# Mutating a minibinder against an archaeal KH domain protein

The target is a KH domain-containing protein from a Candidatus Bathyarchaeota archaeon: MKSGDISGIDLKVARLLLSLEERYPSLQNVFFHRAVDAGGTLAIVVGPGDVPRLLGYGGKIIRAISEATGKSVRVLEFGVDDRRFLEDLFAPLSIVTINTIWLPDGSTETRVILRRRRGSQLPFDLKTLKEIASKIRSITLRVELTD

The starting binder has 88 residues: SERFKRIAREARRVLERVLHIGGGSDNARMARILAQLALSALDDEERLRVILEDLLDTLEDNAEETEDEEAREQAREFAERVREILEQ

The two are predicted to dock like this:
Amino acid sequence: MKSGDISGIDLKVARLLLSLEERYPSLQNVFFHRAVDAGGTLAIVVGPGDVPRLLGYGGKIIRAISEATGKSVRVLEFGVDDRRFLEDLFAPLSIVTINTIWLPDGSTETRVILRRRRGSQLPFDLKTLKEIASKIRSITLRVELTD
Amino acid sequence: SERFKRIAREARRVLERVLHIGGGSDNARMARILAQLALSALDDEERLRVILEDLLDTLEDNAEETEDEEAREQAREFAERVREILEQ
Repeated sequence: MKSGDISGIDLKVARLLLSLEERYPSLQNVFFHRAVDAGGTLAIVVGPGDVPRLLGYGGKIIRAISEATGKSVRVLEFGVDDRRFLEDLFAPLSIVTINTIWLPDGSTETRVILRRRRGSQLPFDLKTLKEIASKIRSITLRVELTD
Repeated sequence: SERFKRIAREARRVLERVLHIGGGSDNARMARILAQLALSALDDEERLRVILEDLLDTLEDNAEETEDEEAREQAREFAERVREILEQ
């Protein structure tokens, strides 16, 4: 069975963004680059400077998309370097360290150490964010926590 | 994959023009959105094809609803170019 769902989620998000433009004019001229579905999270990638346009109106746009898709929404910026991408991906947690690990087979992993307050709950599912990084940037994440 | 690289170059040229298609109708706006999305898919043949199929339908609908003669002919031109790419 072929998965047309990858392109299907792109098209679904494109139509949602179009339907919301009338109510939320900040969406006009937003560059929609792609959408990635990772379990319960929908990553929406937009152009430089466009993230605030989706996060505006007190989060009403994001809530509308989340309600229509049944997924948590994370907005990311196209064209940033890997450090910035990871910082955005893991927000609001701070990244302490990013390292590249070269494996014997020639592949790499990216080790990320996140700061988490003792006793606090992670605001996201790490498995989901690892999948997003893999799908968007071909980054294989190895995530560690520190306080 | 030399064949797909050629197809992707042709698609890029058309898509960059579709980005500037005029009009405020839903179909015109969707065509611009789909062109942006397709430009992000030039390295993925399956993804590009699915987006282009929807773009073709959207351009044809835009051509049918557009009253301005010049804009209608432009939409028809773009639709024909996208169709040719899909027939590769």

The target site combines a helical face (Asp10, Leu11, Ala14, Arg15, Leu18, Glu21, Glu22), loop residues (Ile6, Ser7, Val30, Phe31, Phe32) and a strand (His33, Arg34). The binder approaches it with helices 2 and 3.

All structures and binding changes here are a model's predictions, not experimental observations. Each variant is made from, and compared with, the best design so far, called the incumbent. Mutations are always in the binder.

## Leu39Val

Leu39Val increases predicted affinity greatly and is carried forward. Neither side chain at this helix 2 position touches the target consistently, so direct contacts do not explain the gain.

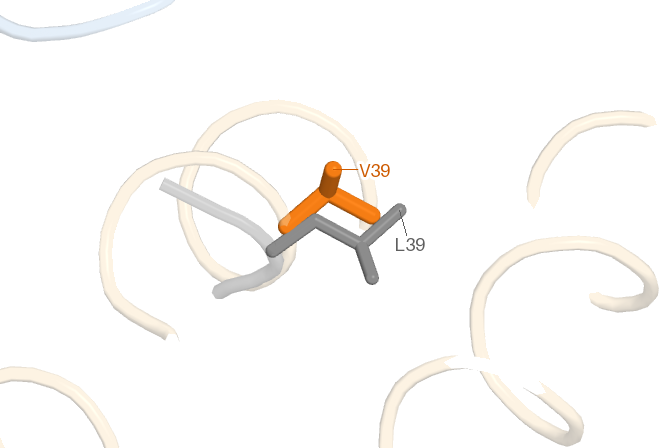
Leu39Val, with no target residue near enough to draw; close-ups show old side chains in gray, new ones in orange and target residues in blue. Here and below, any dashes link polar atoms that lie close in one sampled model; only those that persist from model to model count as bonds in the text.

## Ser40Thr and Val50Gln

With Ser40Thr and Val50Gln, predicted affinity decreases sharply, and no reliable complex emerges. In the incumbent, Ser40 (helix 2) hydrogen-bonds to the backbone and side chain of target His33, while Val50 (helix 3) rests against target Ser3 and Ser7. Either larger replacement might crowd its site.

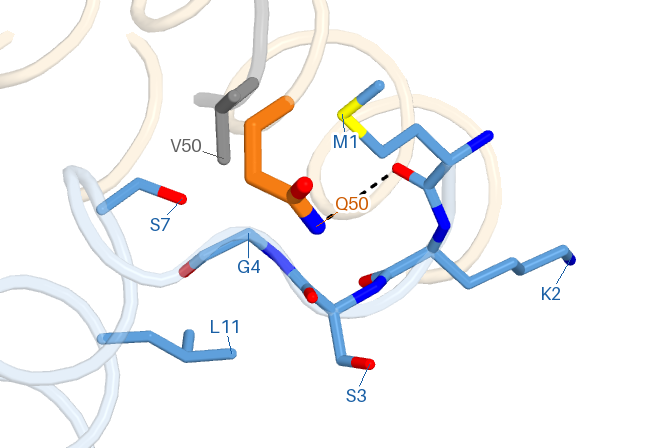
Val50Gln near target Ser3, Ser7 and Leu11.

## Glu46Ala

Glu46Ala increases predicted affinity and joins the incumbent. Both side chains touch target Ile6 from helix 3. A small nonpolar group plausibly suits this hydrophobic neighbor better than a carboxylate does.

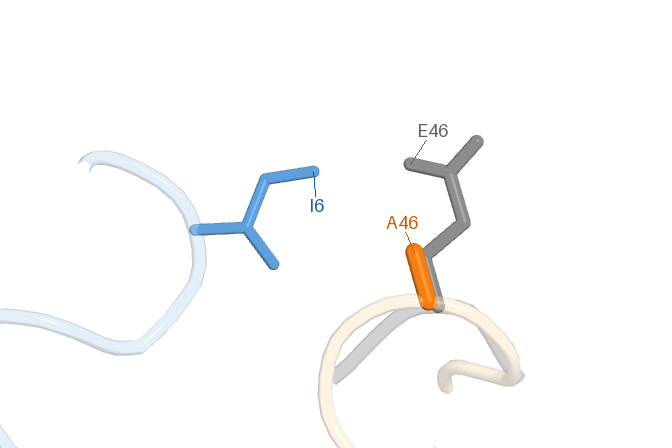
Glu46Ala beside target Ile6.

## Arg29Thr and Arg47Asp

Predicted affinity decreases steeply for Arg29Thr with Arg47Asp, and the binder's placement becomes uncertain. Arg29 (helix 2) lies against target Leu18 and forms a salt bridge with Glu21. Arg47 (helix 3) pairs with target Asp10, which an aspartate would probably repel, though the two mutations' effects cannot be separated.

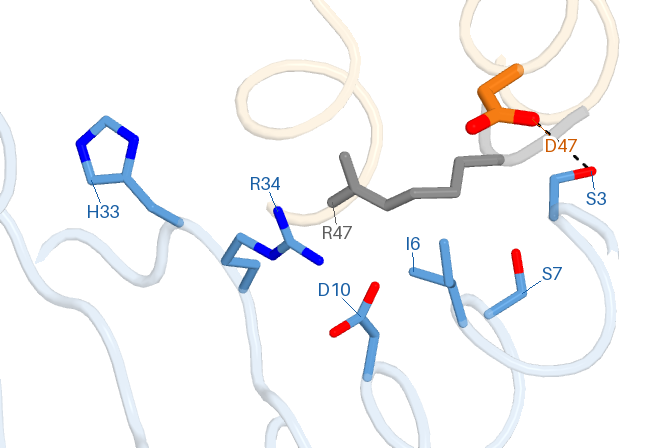
Arg47Asp near target Asp10, His33 and Arg34.

## Arg29Gln

Arg29Gln alone causes a large decrease in predicted affinity, leaving no dependable binding mode. Glutamine is shorter than arginine and ends in a neutral, polar amide. It may offer too little nonpolar surface to target Leu18 while also giving up the salt bridge to Glu21.

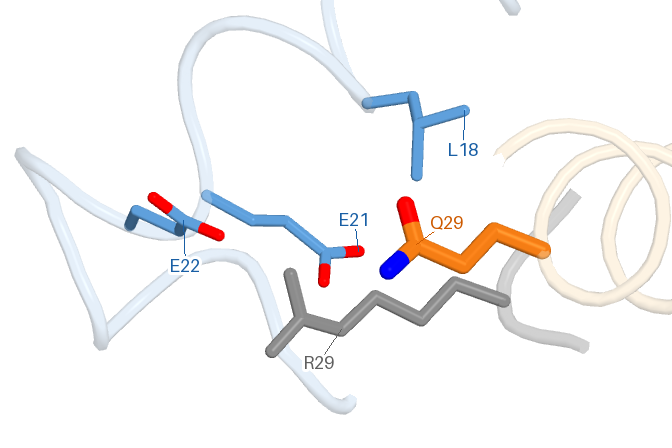
Arg29Gln with target Leu18, Glu21 and Glu22.

## Met30Pro

Met30Pro decreases predicted affinity greatly. Methionine covers target Ala14, Arg15 and Leu18, whereas proline only grazes Leu18. The binder shifts, and its Ser40 loses a hydrogen bond to target His33. Proline lacks a backbone NH, so it may also distort helix 2.

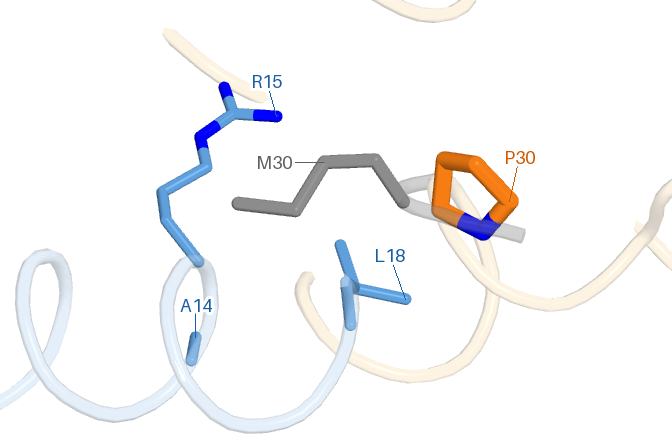
Met30Pro facing target Ala14, Arg15 and Leu18.

## Leu37Ile

Leu37Ile leaves predicted affinity about the same and is not retained. Both isomers reach target Asp10 and Phe32 from helix 2, suggesting that either shape fits. New contacts from binder Arg29 to target Glu21 and binder Ile51 to target Ser7 bring no clear benefit.

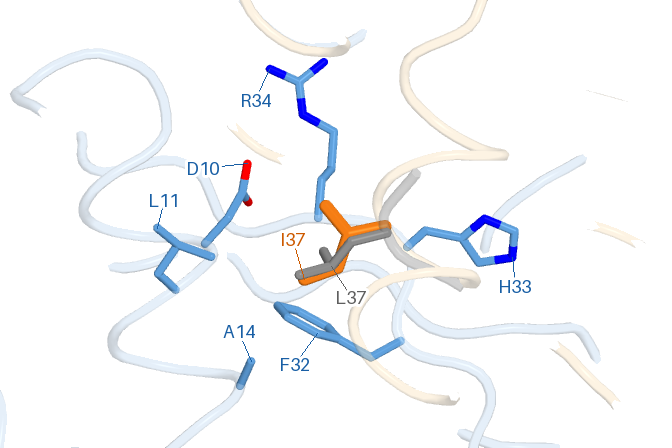
Leu37Ile among target Asp10, Ala14 and Phe32.

## Gln36Asn

For Gln36Asn, in helix 2, predicted affinity decreases sharply. Asparagine keeps glutamine's contact with target Phe31 and its hydrogen bond to the Phe32 backbone. The losses lie elsewhere: binder Ser40 gives up a hydrogen bond to target His33, and binder Val50 leaves target Ile6. This amide may seat the binder slightly differently.

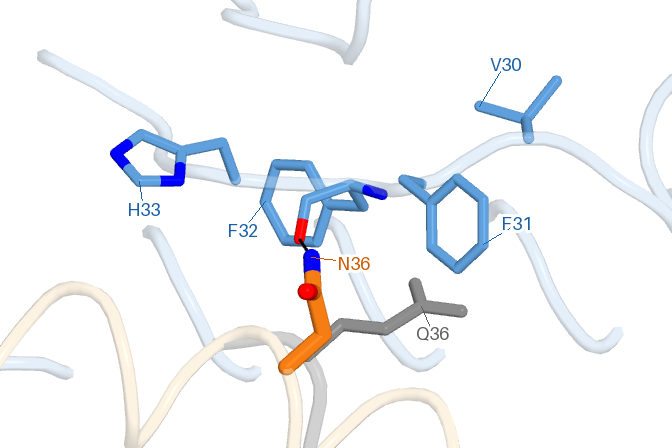
Gln36Asn beside target Phe31, Phe32 and His33.

## Arg47Lys

Arg47Lys decreases predicted affinity. Both residues form a salt bridge with target Asp10 and sit near the like charge of Arg34, so the contacts do not explain the difference. Arginine's broad guanidinium group may engage the aspartate better.

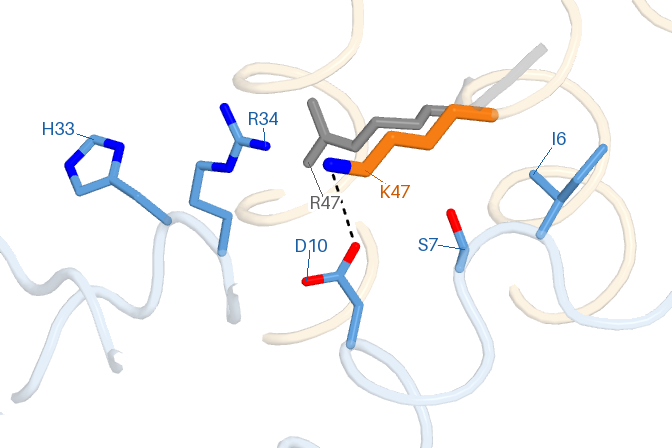
Arg47Lys near target Asp10 and Arg34.

## Gln36Ser

Predicted affinity is essentially unchanged by Gln36Ser, and the incumbent stands. Serine preserves the target Phe31 contact and Phe32 backbone bond, and also touches Phe32. Binder Ile33 and the Leu37 backbone gain contacts with that residue too, and binder Arg32 hydrogen-bonds to target Asn29. Shortness alone therefore seems not to explain the asparagine result.

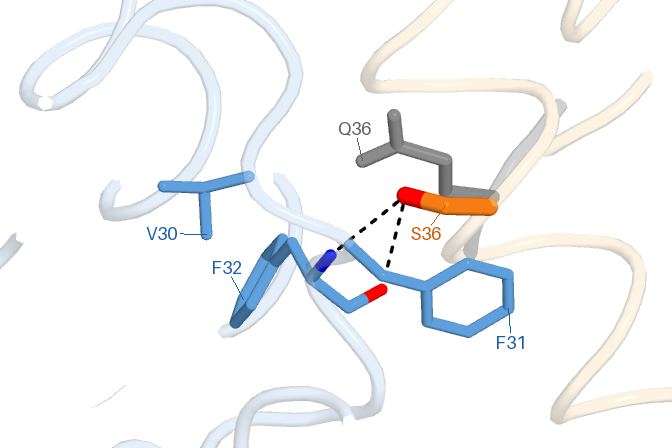
Gln36Ser with target Val30, Phe31 and Phe32.

## Ser40Val

Ser40Val brings a large decrease in predicted affinity, with no trustworthy complex. Valine has no hydroxyl to reproduce serine's hydrogen bonds with target His33. Like threonine, it also branches near the backbone, where space may be tight.

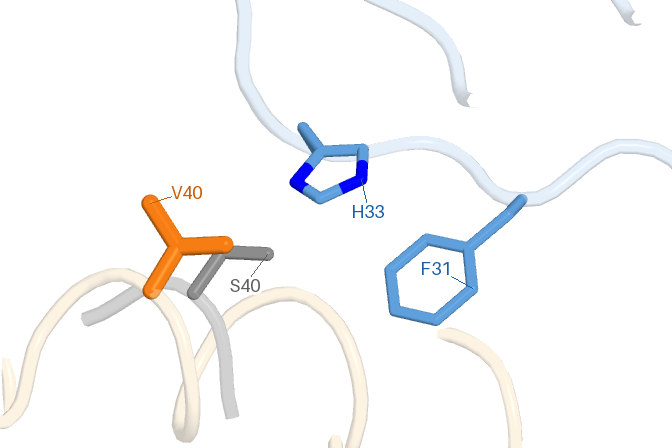
Ser40Val beside target Phe31 and His33.

## Gln36Tyr and Arg47Ile

Together, Gln36Tyr and Arg47Ile decrease predicted affinity greatly, and the model cannot place the binder with confidence. Tyrosine may be too bulky for glutamine's place by target Phe31 and Phe32, and isoleucine cannot form a salt bridge with target Asp10. Either could be responsible.

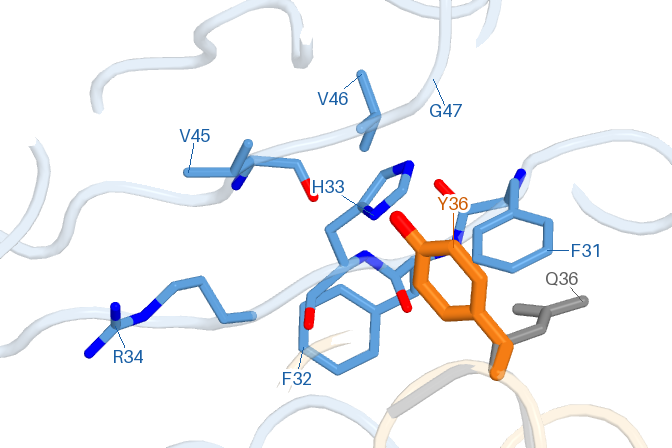
Gln36Tyr laid onto the incumbent's pose, near target Phe31, Phe32 and His33.

## Ile33Glu

With Ile33Glu, predicted affinity decreases steeply and no convincing arrangement remains. Isoleucine, in helix 2, sits against target Ala14 and Leu18. Glutamate would likely bury a charge on this hydrophobic patch, at the cost of shedding its water.

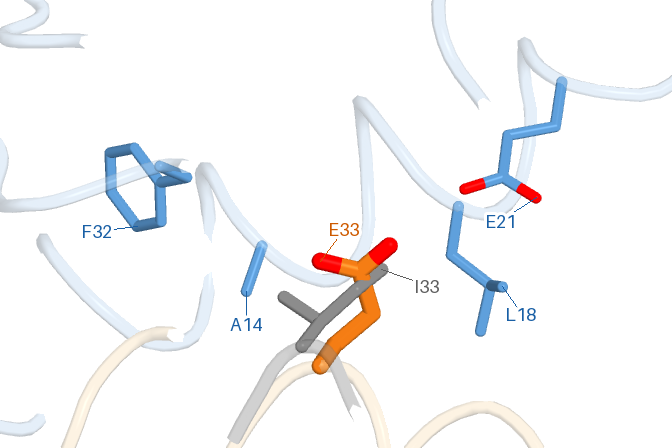
Ile33Glu facing target Ala14, Leu18 and Phe32.

## Met30Tyr and Asp54Glu

Met30Tyr with Asp54Glu increases predicted affinity, and both mutations are carried forward. Tyrosine covers target Ala14, Arg15 and Leu18, as methionine does. Glutamate, in helix 3, keeps aspartate's contact with target Leu11 and salt bridge to Arg15. The larger side chains may fill the interface better, but neither can be credited individually.

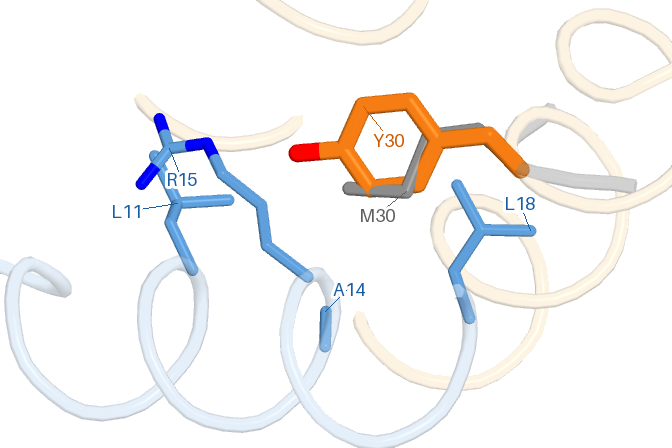
Met30Tyr against target Leu11, Ala14, Arg15 and Leu18.

## Asp26Glu and Gln74Leu

Predicted affinity decreases with Asp26Glu and Gln74Leu. In helix 2, aspartate lies near the like-charged target Glu22, while glutamate just brushes Leu18. Position 74, in helix 4, has no lasting target contact either way.

Elsewhere, binder Arg12 replaces Leu19 against target Phe31, and binder Arg32 gains bonds to target Glu21 and Gln28. Binder Arg29 loses its hydrogen bond to the target Leu18 backbone. These mixed changes point to no single cause.

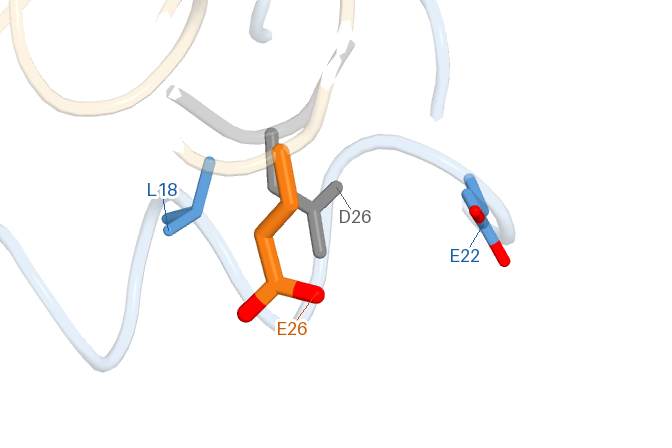
Asp26Glu near target Leu18 and Glu22.

## Glu54Arg

Glu54Arg makes little difference to predicted affinity, so glutamate stays. Arginine still touches target Leu11, but replaces the salt bridge to Arg15 with a pairing of like charges. That salt bridge therefore appears dispensable.

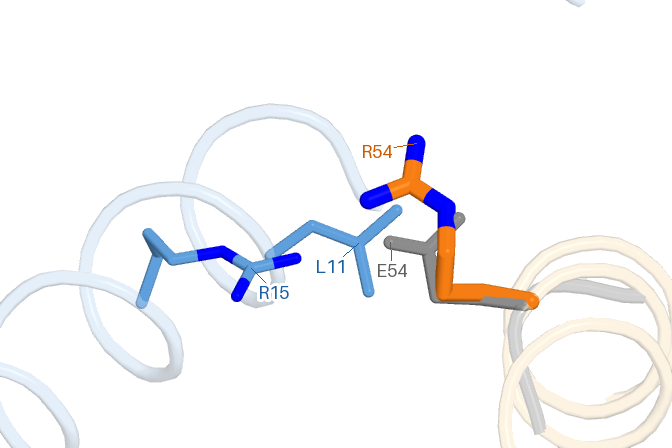
Glu54Arg with target Leu11 and Arg15.

## Ser40Phe and Arg47Tyr

A large decrease in predicted affinity follows Ser40Phe with Arg47Tyr. Phenylalanine touches target Phe31 and His33 but lacks serine's hydrogen bonds. Tyrosine contacts target Ile6 and hydrogen-bonds to Asp10, replacing arginine's salt bridge and its backbone hydrogen bond with target Ser7.

Binder Ala46 and Val50 also leave target Ile6, and binder Arg29 loses its bond to the target Leu18 backbone. One or both rings may be pushing the surfaces apart.

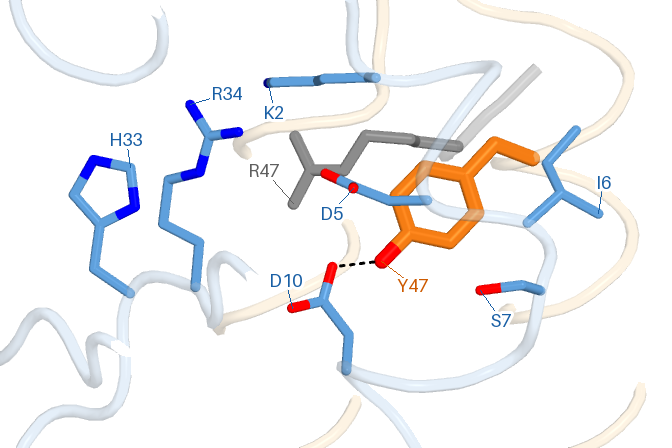
Arg47Tyr among target Ile6, Ser7, Asp10 and Arg34.

## Arg29Ile

Arg29Ile leaves predicted affinity roughly level and is not adopted. Isoleucine touches target Leu18 and Glu21 without arginine's hydrogen bond or salt bridge. Binder Asp26 now reaches target Leu18, and binder Ile33 reaches target Leu17. Nonpolar contact apparently can make up for the lost bonds, which glutamine may be too polar to do.

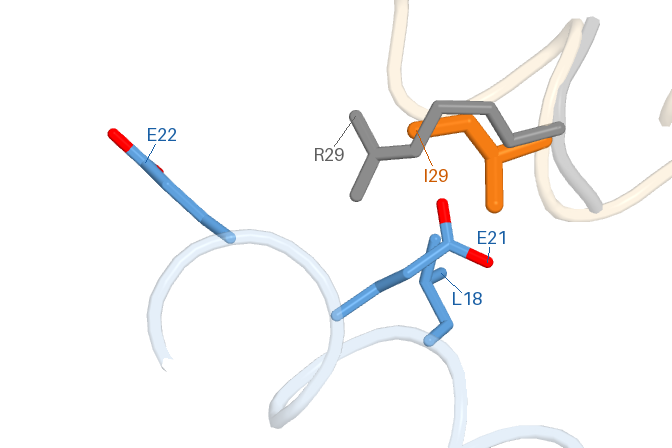
Arg29Ile beside target Leu18, Glu21 and Glu22.

## The final design

The best design carries Met30Tyr, Leu39Val, Glu46Ala and Asp54Glu: SERFKRIAREARRVLERVLHIGGGSDNARYARILAQLAVSALDDEARLRVILEELLDTLEDNAEETEDEEAREQAREFAERVREILEQ

Its predicted affinity is far higher than that of the start, and its interface is modelled with confidence.

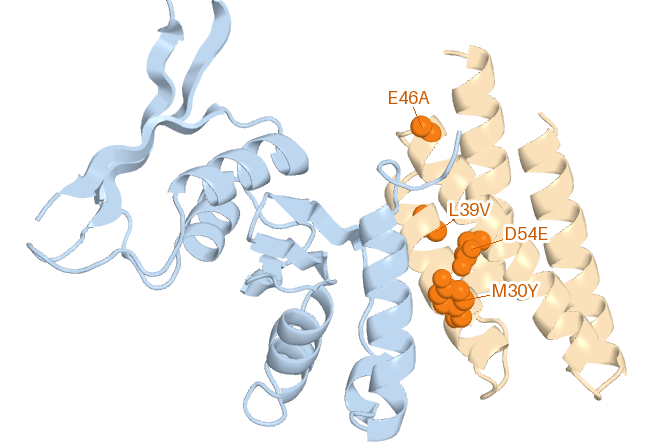
The final complex, with the target in pale blue, the binder in pale orange and side chains that differ from the start as orange spheres.

## What this target wants

The predictions favor nonpolar cover for target Ala14 and Leu18: isoleucine at binder position 33, a large side chain such as tyrosine or methionine at 30, and arginine or isoleucine at 29. They disfavor Glu33, Pro30 and Gln29 in the binder.

Along target Phe31, Phe32 and His33, they favor glutamine or serine at binder position 36, but not asparagine, and leucine or isoleucine at 37. Binder Ser40 seems especially important: every variant replacing it with something larger fares much worse, though only valine is tested alone. Valine is favored over leucine at 39, despite making no direct contact.

In binder helix 3, the predictions favor alanine at 46 beside target Ile6 and arginine at 47 opposite target Asp10, where even lysine falls short. Position 54 accepts either charge while touching target Leu11.